# Fitting a nanobody to an Actinomycetes protein

The surface this nanobody covers is mostly helical, with a short strand near the target's N-terminus and some loops at its edges. Aromatic and aliphatic side chains lie there among polar and charged ones. The target is an unannotated protein from an Actinomycetes bacterium, and the sequence may represent just one domain of it.

Target sequence: MEACGLINNSDARVLKEAWVLSSSIRSNAMLYLNKRTDVLPLDRQQLEGIARLSGYPRGGASSLEQDYLAATRRGRAVFEKLFFD

Starting nanobody: EVQLVESGGGLVQAGGSLRLSCAASGFTSAVLFMTWYRQAPGKEREWVAAIIGIFFTRYADSVKGRFTISRDNSKNTVYLQMNSLKPEDTAVYYCNVIQLLEGESYSEYWGQGTQVTVSS

Predicted starting complex, target first:
Amino acid sequence: MEACGLINNSDARVLKEAWVLSSSIRSNAMLYLNKRTDVLPLDRQQLEGIARLSGYPRGGASSLEQDYLAATRRGRAVFEKLFFD
Amino acid sequence: EVQLVESGGGLVQAGGSLRLSCAASGFTSAVLFMTWYRQAPGKEREWVAAIIGIFFTRYADSVKGRFTISRDNSKNTVYLQMNSLKPEDTAVYYCNVIQLLEGESYSEYWGQGTQVTVSS
Repeated sequence: MEACGLINNSDARVLKEAWVLSSSIRSNAMLYLNKRTDVLPLDRQQLEGIARLSGYPRGGASSLEQDYLAATRRGRAVFEKLFFD
Repeated sequence: EVQLVESGGGLVQAGGSLRLSCAASGFTSAVLFMTWYRQAPGKEREWVAAIIGIFFTRYADSVKGRFTISRDNSKNTVYLQMNSLKPEDTAVYYCNVIQLLEGESYSEYWGQGTQVTVSS
């Protein structure tokens, strides 16, 4: 079964930004850890390595983590509003 | 042409395991949100597990701890590992895909479903 619908500009931007950031960070995490992973590691040295691969400056692990959590929280909220209710 | 191919269903004894697959092809956007739903006879379709983009997973309370959703981005394939199966898990399991499109729109696709039967 197939259907089409509309998403307002703000919601579409939130979903797309969450996807792009998450995809980039996950790809860099898999590259850094040399293994498949679906989660961001809690280890600070691993996070720092991933942050450097992702273009963050030295000491950017906290910024990467905050950006990742904020984008995923916003993306989840929008997705659940639009498609789970 | 868009296609969703579910596989991996079947008959299994209670306590057993099955792994469902949903292979998605023909999509023009890389931004896909994939969800497993199920529908038991005489009941409404309910979501079971979602992998929303690649940024988080979510599970219905009834399957939490027993089911695991995962995604292989290189193939646009989503898996549902179902462990410790119970007779109440018996249902047709459907793959759902939301494709985010340019121009502030989306498309939604459903697979044909795969039967999972858990016997006691």

All structures here are computed, and every outcome comes from scoring a predicted interface, with nothing measured. Residues are numbered sequentially along each chain, without an antibody numbering scheme. Substitutions are always in the binder, and each mutant is made from and compared with the reference, the best design so far.

## 1. E104L

Problem: What happens when E104L removes a charge from CDR3?

Solution: The mutant is predicted to bind more weakly. Binder Glu104 lies against target Asn8 and Asn9 and shares a backbone hydrogen bond with Ile7. Leucine could in principle keep that bond, but the model cannot place this mutant reliably, so the cause is unclear.

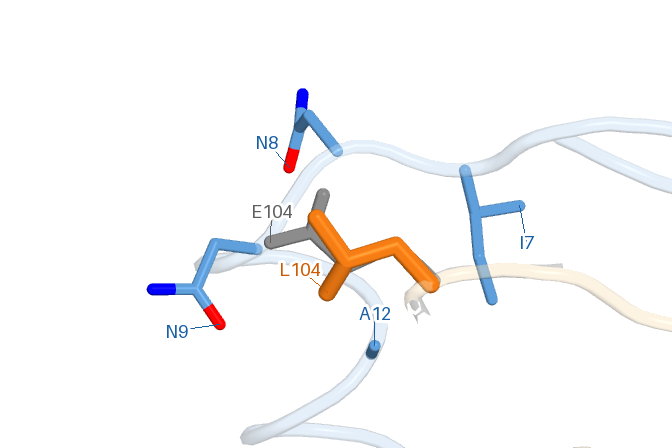
E104L near target Ile7, Asn8, Asn9 and Ala12, with the old side chain gray, the new one orange and the target's residues blue. Only one of the repeated predictions is pictured each time, with dashes for its possible hydrogen bonds; the description keeps to bonds found in a majority of the models.

## 2. I54P/Y106M/Y109F

Problem: How does I54P in CDR2 fare alongside Y106M/Y109F in CDR3?

Solution: Computed binding goes down, and the pose is uncertain. In the reference, Ile54 touches target Ser22, Ser23 and Arg26, Tyr106 covers target Gly5 to Ile7 and Phe83, and Tyr109 hydrogen-bonds to target Glu2. Proline restricts the backbone, methionine lacks a ring and phenylalanine lacks a hydroxyl, so any of them could matter.

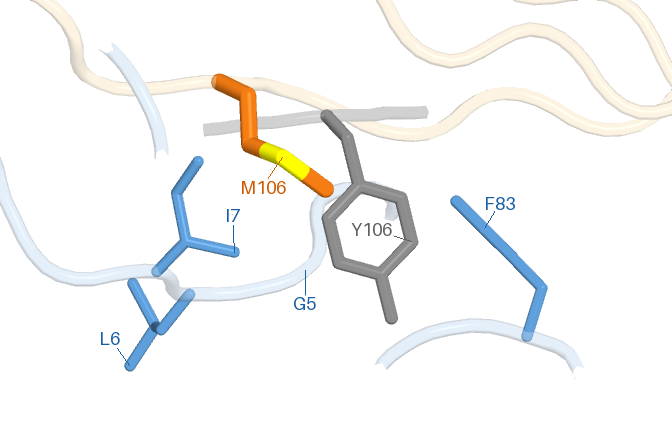
Y106M beside target Gly5, Leu6, Ile7 and Phe83.

## 3. I54D/F56I/E104L

Problem: What if E104L is joined by I54D/F56I in CDR2?

Solution: This combination comes out behind in the prediction. F56I removes a ring that rests on target Arg76, while I54D puts a charge where isoleucine meets the target helix. Without a dependable pose, the new contacts are unknown.

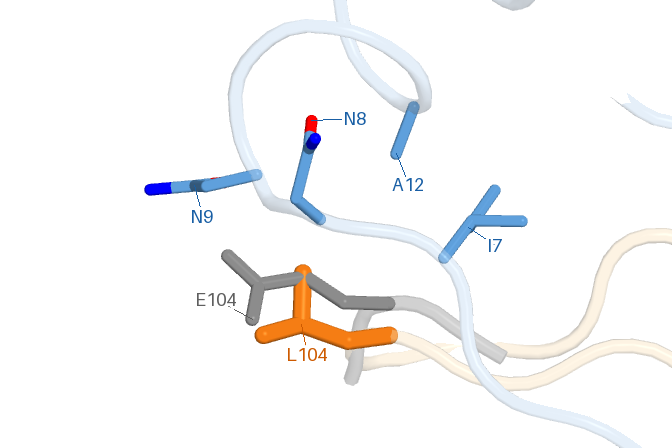
E104L with target Ile7, Asn8, Asn9 and Ala12.

## 4. I54T/L100F/E104S

Problem: How do the two hydroxyls and the extra ring of I54T/L100F/E104S perform?

Solution: The mutant is inferior by the score. Binder Leu100 sits against target Leu15 and Lys16, where phenylalanine would need more room, and the other substitutions shrink side chains that touch the target. No convincing complex emerges to separate these effects.

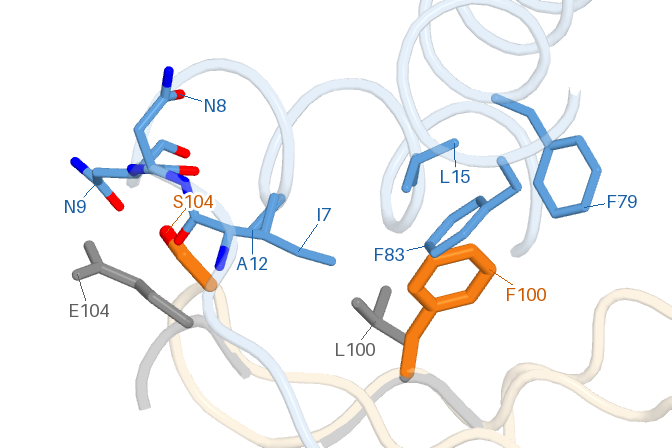
E104S and L100F near target Ile7, Asn9, Leu15 and Phe83, with the mutant laid onto the earlier design's pose.

## 5. I54D

Problem: What does I54D do by itself?

Solution: Predicted binding weakens. Aspartate might seem a natural partner for target Arg26, one of the residues Ile54 touches, but the mutant has no trustworthy pose. A nearby opposite charge is not enough to make this substitution pay in the starting design.

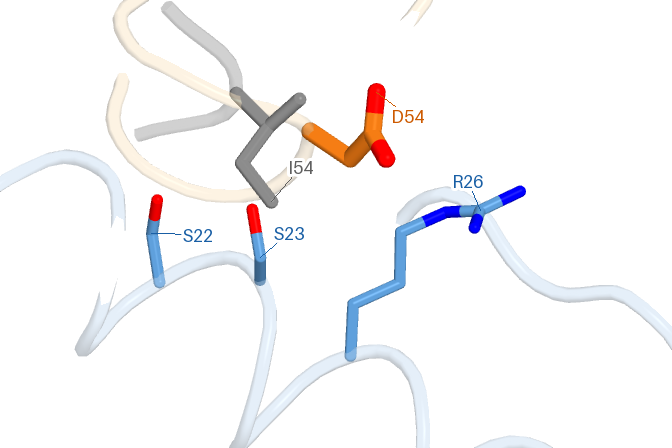
I54D beside target Ser22, Ser23 and Arg26.

## 6. V31L/I52V/Y106I

Problem: What follows from V31L/I52V/Y106I, one aliphatic substitution in each CDR?

Solution: The reference stays ahead in the prediction. Its Val31 contacts target Trp19, Ile52 contacts target Phe79, and Tyr106 reaches target Phe83. The replacements are all hydrophobic but differently shaped, which may disturb the fit against these rings, though the pose is too uncertain to tell.

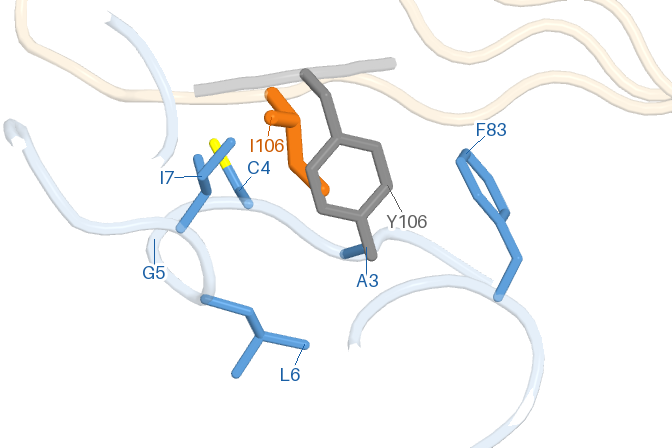
Y106I with target Gly5, Leu6, Ile7 and Phe83.

## 7. V31P/F33I/F56I

Problem: How does the binder respond to V31P/F33I in CDR1 together with F56I?

Solution: It is predicted to bind more weakly and cannot be positioned with confidence. Binder Phe33 spans target Leu15, Trp19 and Phe79, a patch that isoleucine may cover less well. Proline could also reshape CDR1, and neither effect is separated from the loss of the Phe56 ring.

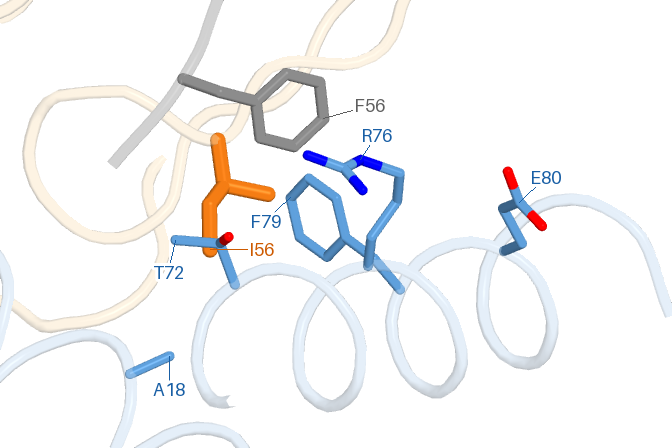
F56I near target Ala18, Thr72, Arg76, Phe79 and Glu80.

## 8. F33Y/F55Y/Y106A

Problem: What comes of F33Y/F55Y/Y106A, which adds two hydroxyls and removes a ring?

Solution: Computed binding drops, with no reliable pose. Binder Phe33 faces nonpolar residues, and Phe55 lies against target Ala18, Trp19, Thr72 and Gly75. Hydroxyls buried there would need hydrogen-bond partners, while alanine at 106 gives up most of tyrosine's packing surface.

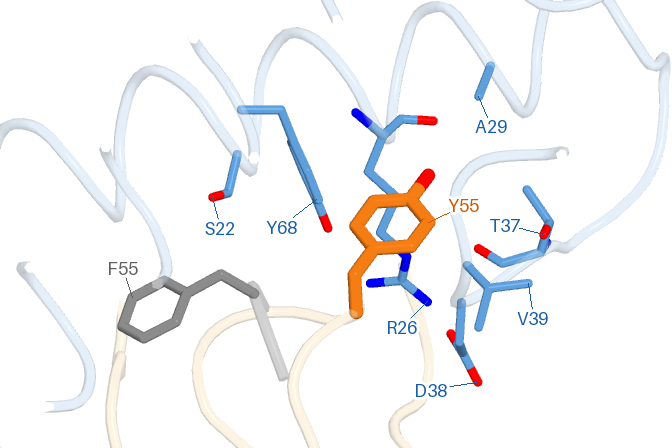
F55Y near target Ser22, Arg26, Asp38 and Tyr68, with the mutant laid onto the earlier design's pose.

## 9. I52W

Problem: What is the effect of a much larger side chain in CDR2, I52W?

Solution: By the score, tryptophan is inferior. Binder Ile52 meets target Phe79, and an indole may be too bulky for that space. Crowding is only an inference, since the mutant's placement is doubtful.

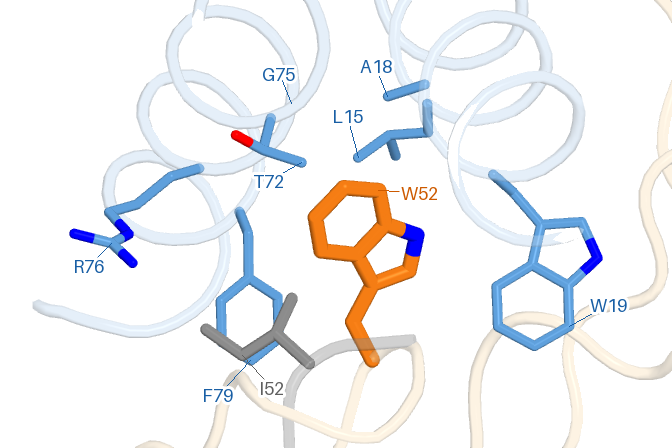
I52W among target Leu15, Ala18, Trp19, Gly75 and Phe79.

## 10. L32A/F55D/R58K

Problem: Where does L32A/F55D/R58K, spread over CDR1 and CDR2, leave the binder?

Solution: It falls behind in the prediction, without a settled pose. Binder Leu32 only grazes target Trp19, but F55D puts a charge in place of a well-packed ring. Arg58 forms a salt bridge with target Glu80, which lysine might or might not preserve.

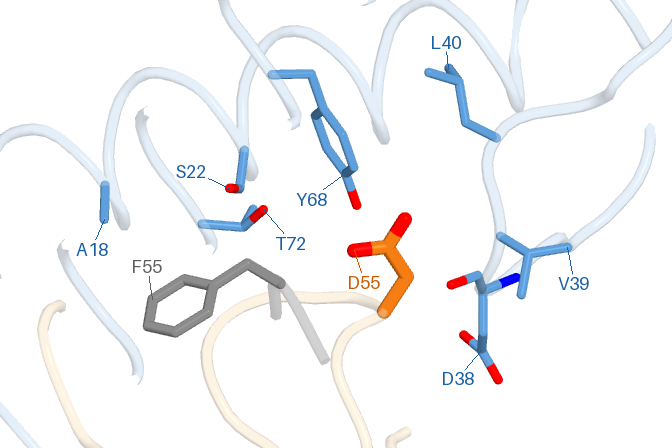
F55D near target Ser22, Asp38, Val39 and Tyr68, with the mutant laid onto the earlier design's pose.

## 11. L32Y/L100N/S105T

Problem: How does the more polar set L32Y/L100N/S105T compare?

Solution: Weaker binding is predicted. Binder Leu32 and Ser105 hardly contact the target, whereas L100N places an amide where leucine meets target Leu15 and Lys16. That is a plausible cost, but there is no credible pose to confirm it.

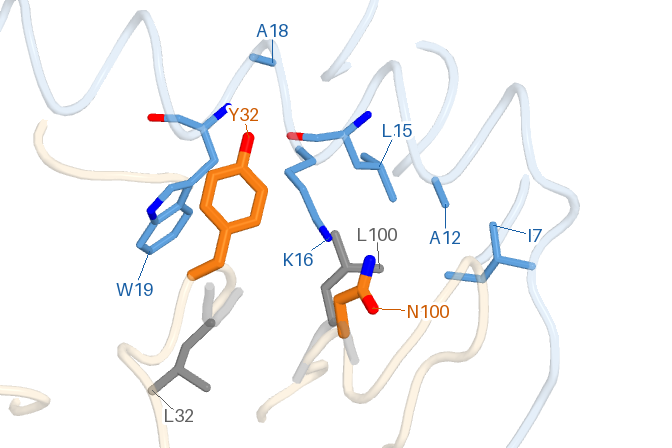
L100N and L32Y near target Leu15, Lys16 and Trp19, with the mutant laid onto the earlier design's pose.

## 12. F55L/R58F/S105T

Problem: What happens with F55L/R58F in CDR2 and S105T in CDR3?

Solution: The mutant is predicted to bind far more tightly and becomes the reference. Leu55 occupies a different site from Phe55, against target Ile25, Arg26 and Asp38, and its backbone hydrogen-bonds to target Ser22 and Tyr68. Phe58 gives up the salt bridge to target Glu80 and lies on Gly75, Arg76 and Phe79. Thr105 remains peripheral.

The binder's framework also gains contacts: Tyr37 hydrogen-bonds to the backbone of target Phe83, and Trp47 meets target Arg76. A reseated CDR2 probably underlies the gain, though no single substitution can be credited.

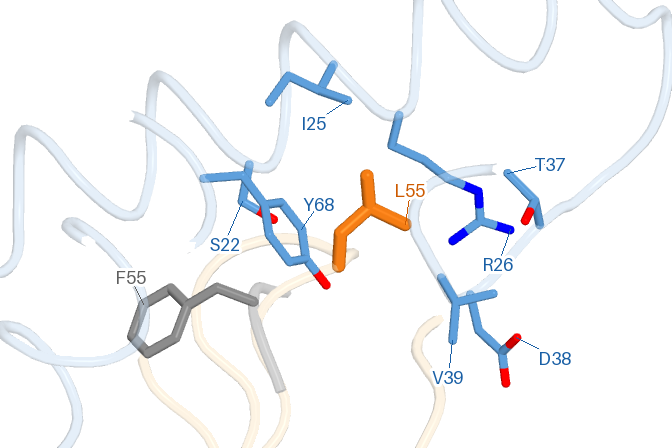
F55L with target Ser22, Ile25, Arg26, Asp38 and Tyr68.

## 13. I52L

Problem: Does moving a methyl branch with I52L make a difference?

Solution: Computed binding goes down. In the new reference, Ile52 touches target Ala18, Trp19, Gly75 and Phe79, and its backbone bonds to Ser22. Leucine reaches target Leu15 but loses both aromatic partners and the hydrogen bond. Shape appears to matter here as well as hydrophobicity.

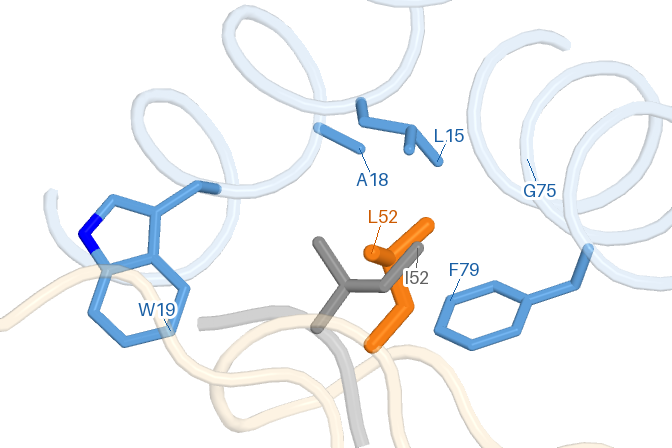
I52L among target Leu15, Ala18, Trp19, Gly75 and Phe79.

## 14. L32I/G53P/Y109L

Problem: What does L32I/G53P/Y109L, which alters every CDR, do?

Solution: The mutant is far inferior by the score and has no dependable pose. Binder Leu32 and Gly53 only brush the target, while Tyr109 rests on target Glu2. Proline may deny CDR2 a conformation that glycine allows, but this mutant does not isolate that effect.

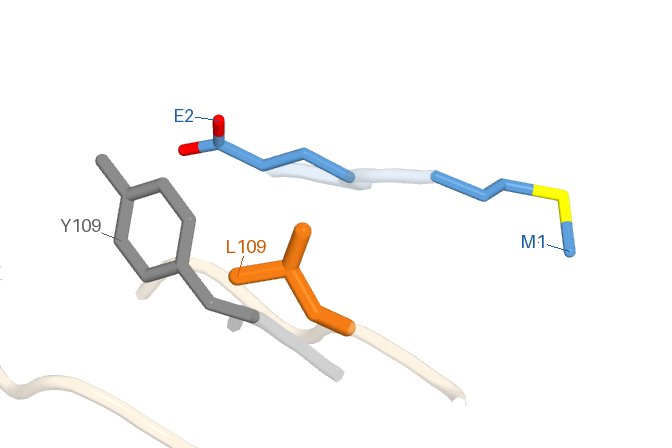
Y109L beside target Met1 and Glu2.

## 15. Y106H

Problem: How does a smaller, more polar ring, Y106H, fare in CDR3?

Solution: Much weaker binding is predicted, and the pose shifts. His106 touches target Ile7 and bonds to its backbone, but loses tyrosine's backbone pairing with target Gly5 and its packing on Leu6 and Phe83. Binder Tyr37 also loses its bond to target Phe83. Tyrosine seems to brace the binder by spanning the target's strand and helix.

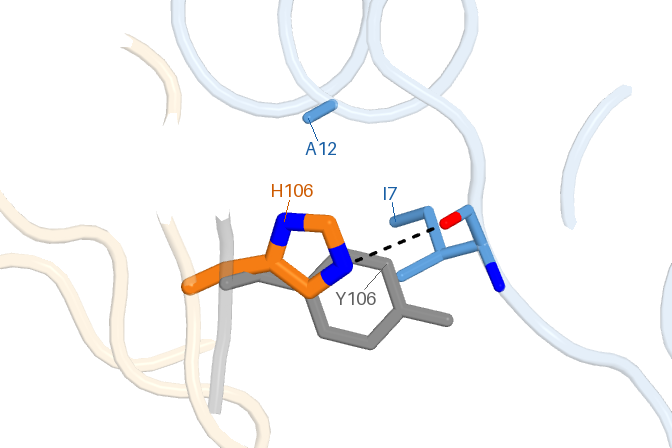
Y106H near target Ile7 and Ala12, with the old binder laid onto the new pose.

## 16. V31I/L55A/Y109H

Problem: What results from V31I/L55A/Y109H?

Solution: This mutant comes out behind in the prediction. Ile31 still touches target Trp19, and His109 still touches target Glu2. Ala55 keeps its backbone hydrogen bonds but no longer reaches target Ile25, Arg26 or Asp38. That lost packing is the likeliest cause, although contacts elsewhere change too.

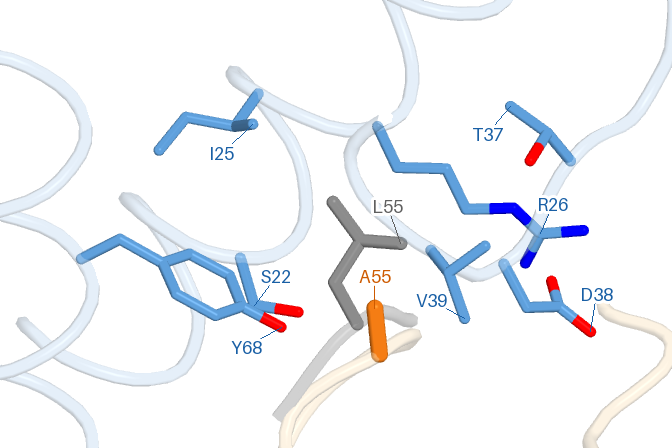
L55A with target Ser22, Ile25, Arg26, Asp38 and Tyr68.

## 17. F56I

Problem: What does F56I do alone in the current reference?

Solution: Computed binding goes up, and the mutant becomes the reference. Since CDR2 was reseated, Phe56 has faced target Ala18, Leu21, Ser22, Tyr68 and Ala71. Isoleucine gives up Leu21 and Ala71, adds Thr72 and gains a backbone hydrogen bond to Ser22, perhaps because its smaller bulk lets the loop approach. Mutants 3 and 7 carried F56I too, but with other substitutions and from a design in which this position faced target Arg76.

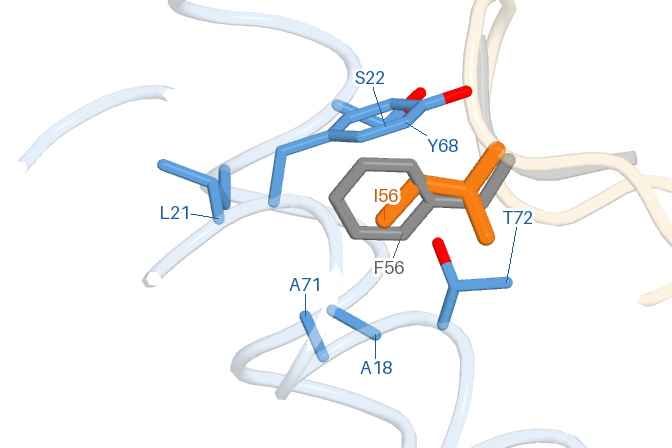
F56I among target Ala18, Leu21, Ser22, Tyr68, Ala71 and Thr72.

## 18. V31I/F58R/E104G

Problem: What if arginine returns to position 58 as part of V31I/F58R/E104G?

Solution: Predicted binding falls sharply, and the pose becomes unreliable. F58R removes the ring lying on target Gly75, Arg76, Phe79 and Phe84. E104G removes a side chain resting on target Asn8 and Asn9 and may loosen CDR3. Either could outweigh the modest change at position 31.

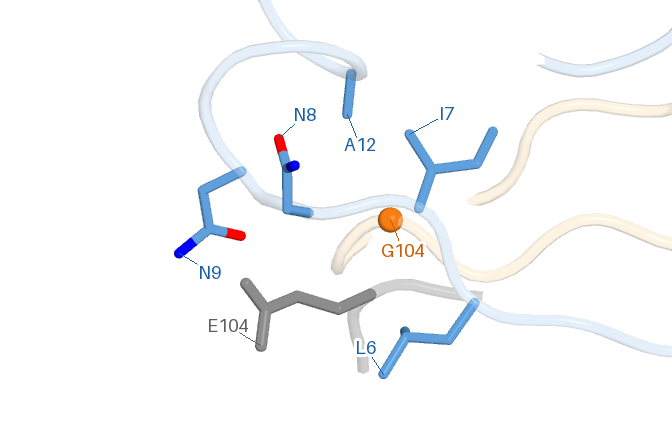
E104G beside target Leu6, Ile7, Asn8, Asn9 and Ala12.

## 19. L32I/I54D/E104L

Problem: How does L32I/I54D/E104L perform on this background?

Solution: It is superior by the score and becomes the reference. Ile32 gains a backbone hydrogen bond to target Trp19. Asp54 keeps the backbone bond to target Ser22 and adds Ser23 to its contact with Arg26, whose charge may suit it, although no salt bridge appears. Leu104 loses a hydrogen bond to target Asn9 but keeps its backbone pairing with Ile7 and now packs against that residue too.

The credit cannot be divided. I54D and E104L each lowered computed binding alone in the starting design, so their value seems to depend on the surrounding sequence.

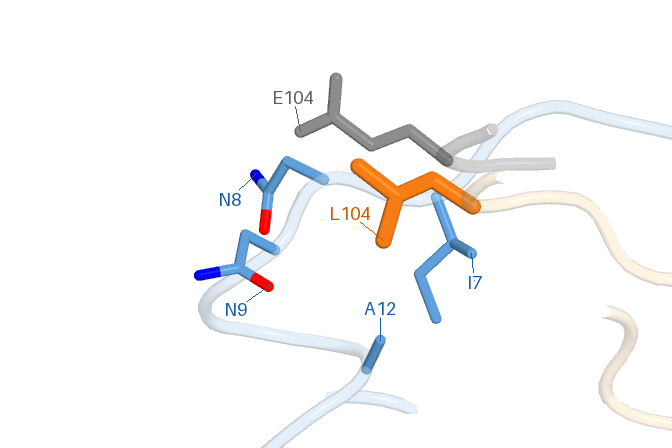
E104L against target Ile7, Asn8, Asn9 and Ala12.

## What this target wants

Mutant 19 is the best design overall, carrying L32I/I54D/F55L/F56I/R58F/E104L/S105T. Its interface is modelled with confidence, and it is predicted to bind far more tightly than the start.

Final nanobody: EVQLVESGGGLVQAGGSLRLSCAASGFTSAVIFMTWYRQAPGKEREWVAAIIGDLITFYADSVKGRFTISRDNSKNTVYLQMNSLKPEDTAVYYCNVIQLLEGLTYSEYWGQGTQVTVSS

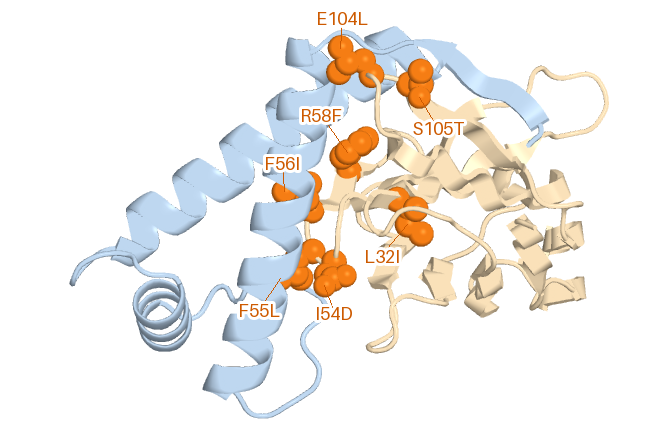
The whole final complex, with the target pale blue, the binder pale orange and side chains that differ from the start as orange spheres.

The predictions favor a CDR2 that grips the target's helices with shaped hydrophobic side chains while its backbone bonds to target Ser22 and Tyr68. That means isoleucine at binder positions 52 and 56, leucine at 55 and phenylalanine at 58. Binder Phe33 covers target Leu15, Trp19 and Phe79, and framework Tyr37 and Trp47 hold the area around target Phe84.

In CDR3, the favored arrangement pairs the backbone of binder positions 104, 106 and 108 with the target's N-terminal stretch, with Tyr106 reaching across to target Phe83. Asp54 and Leu104 are supported only together with Ile32 and the remodelled CDR2.

The clearest things to avoid are histidine at 106 and leucine or tryptophan at 52, each of which lowers computed binding alone. Prolines in CDR1 or CDR2, alanine or aspartate at 55 and a return to arginine at 58 also look unfavorable, though they appear only in combinations.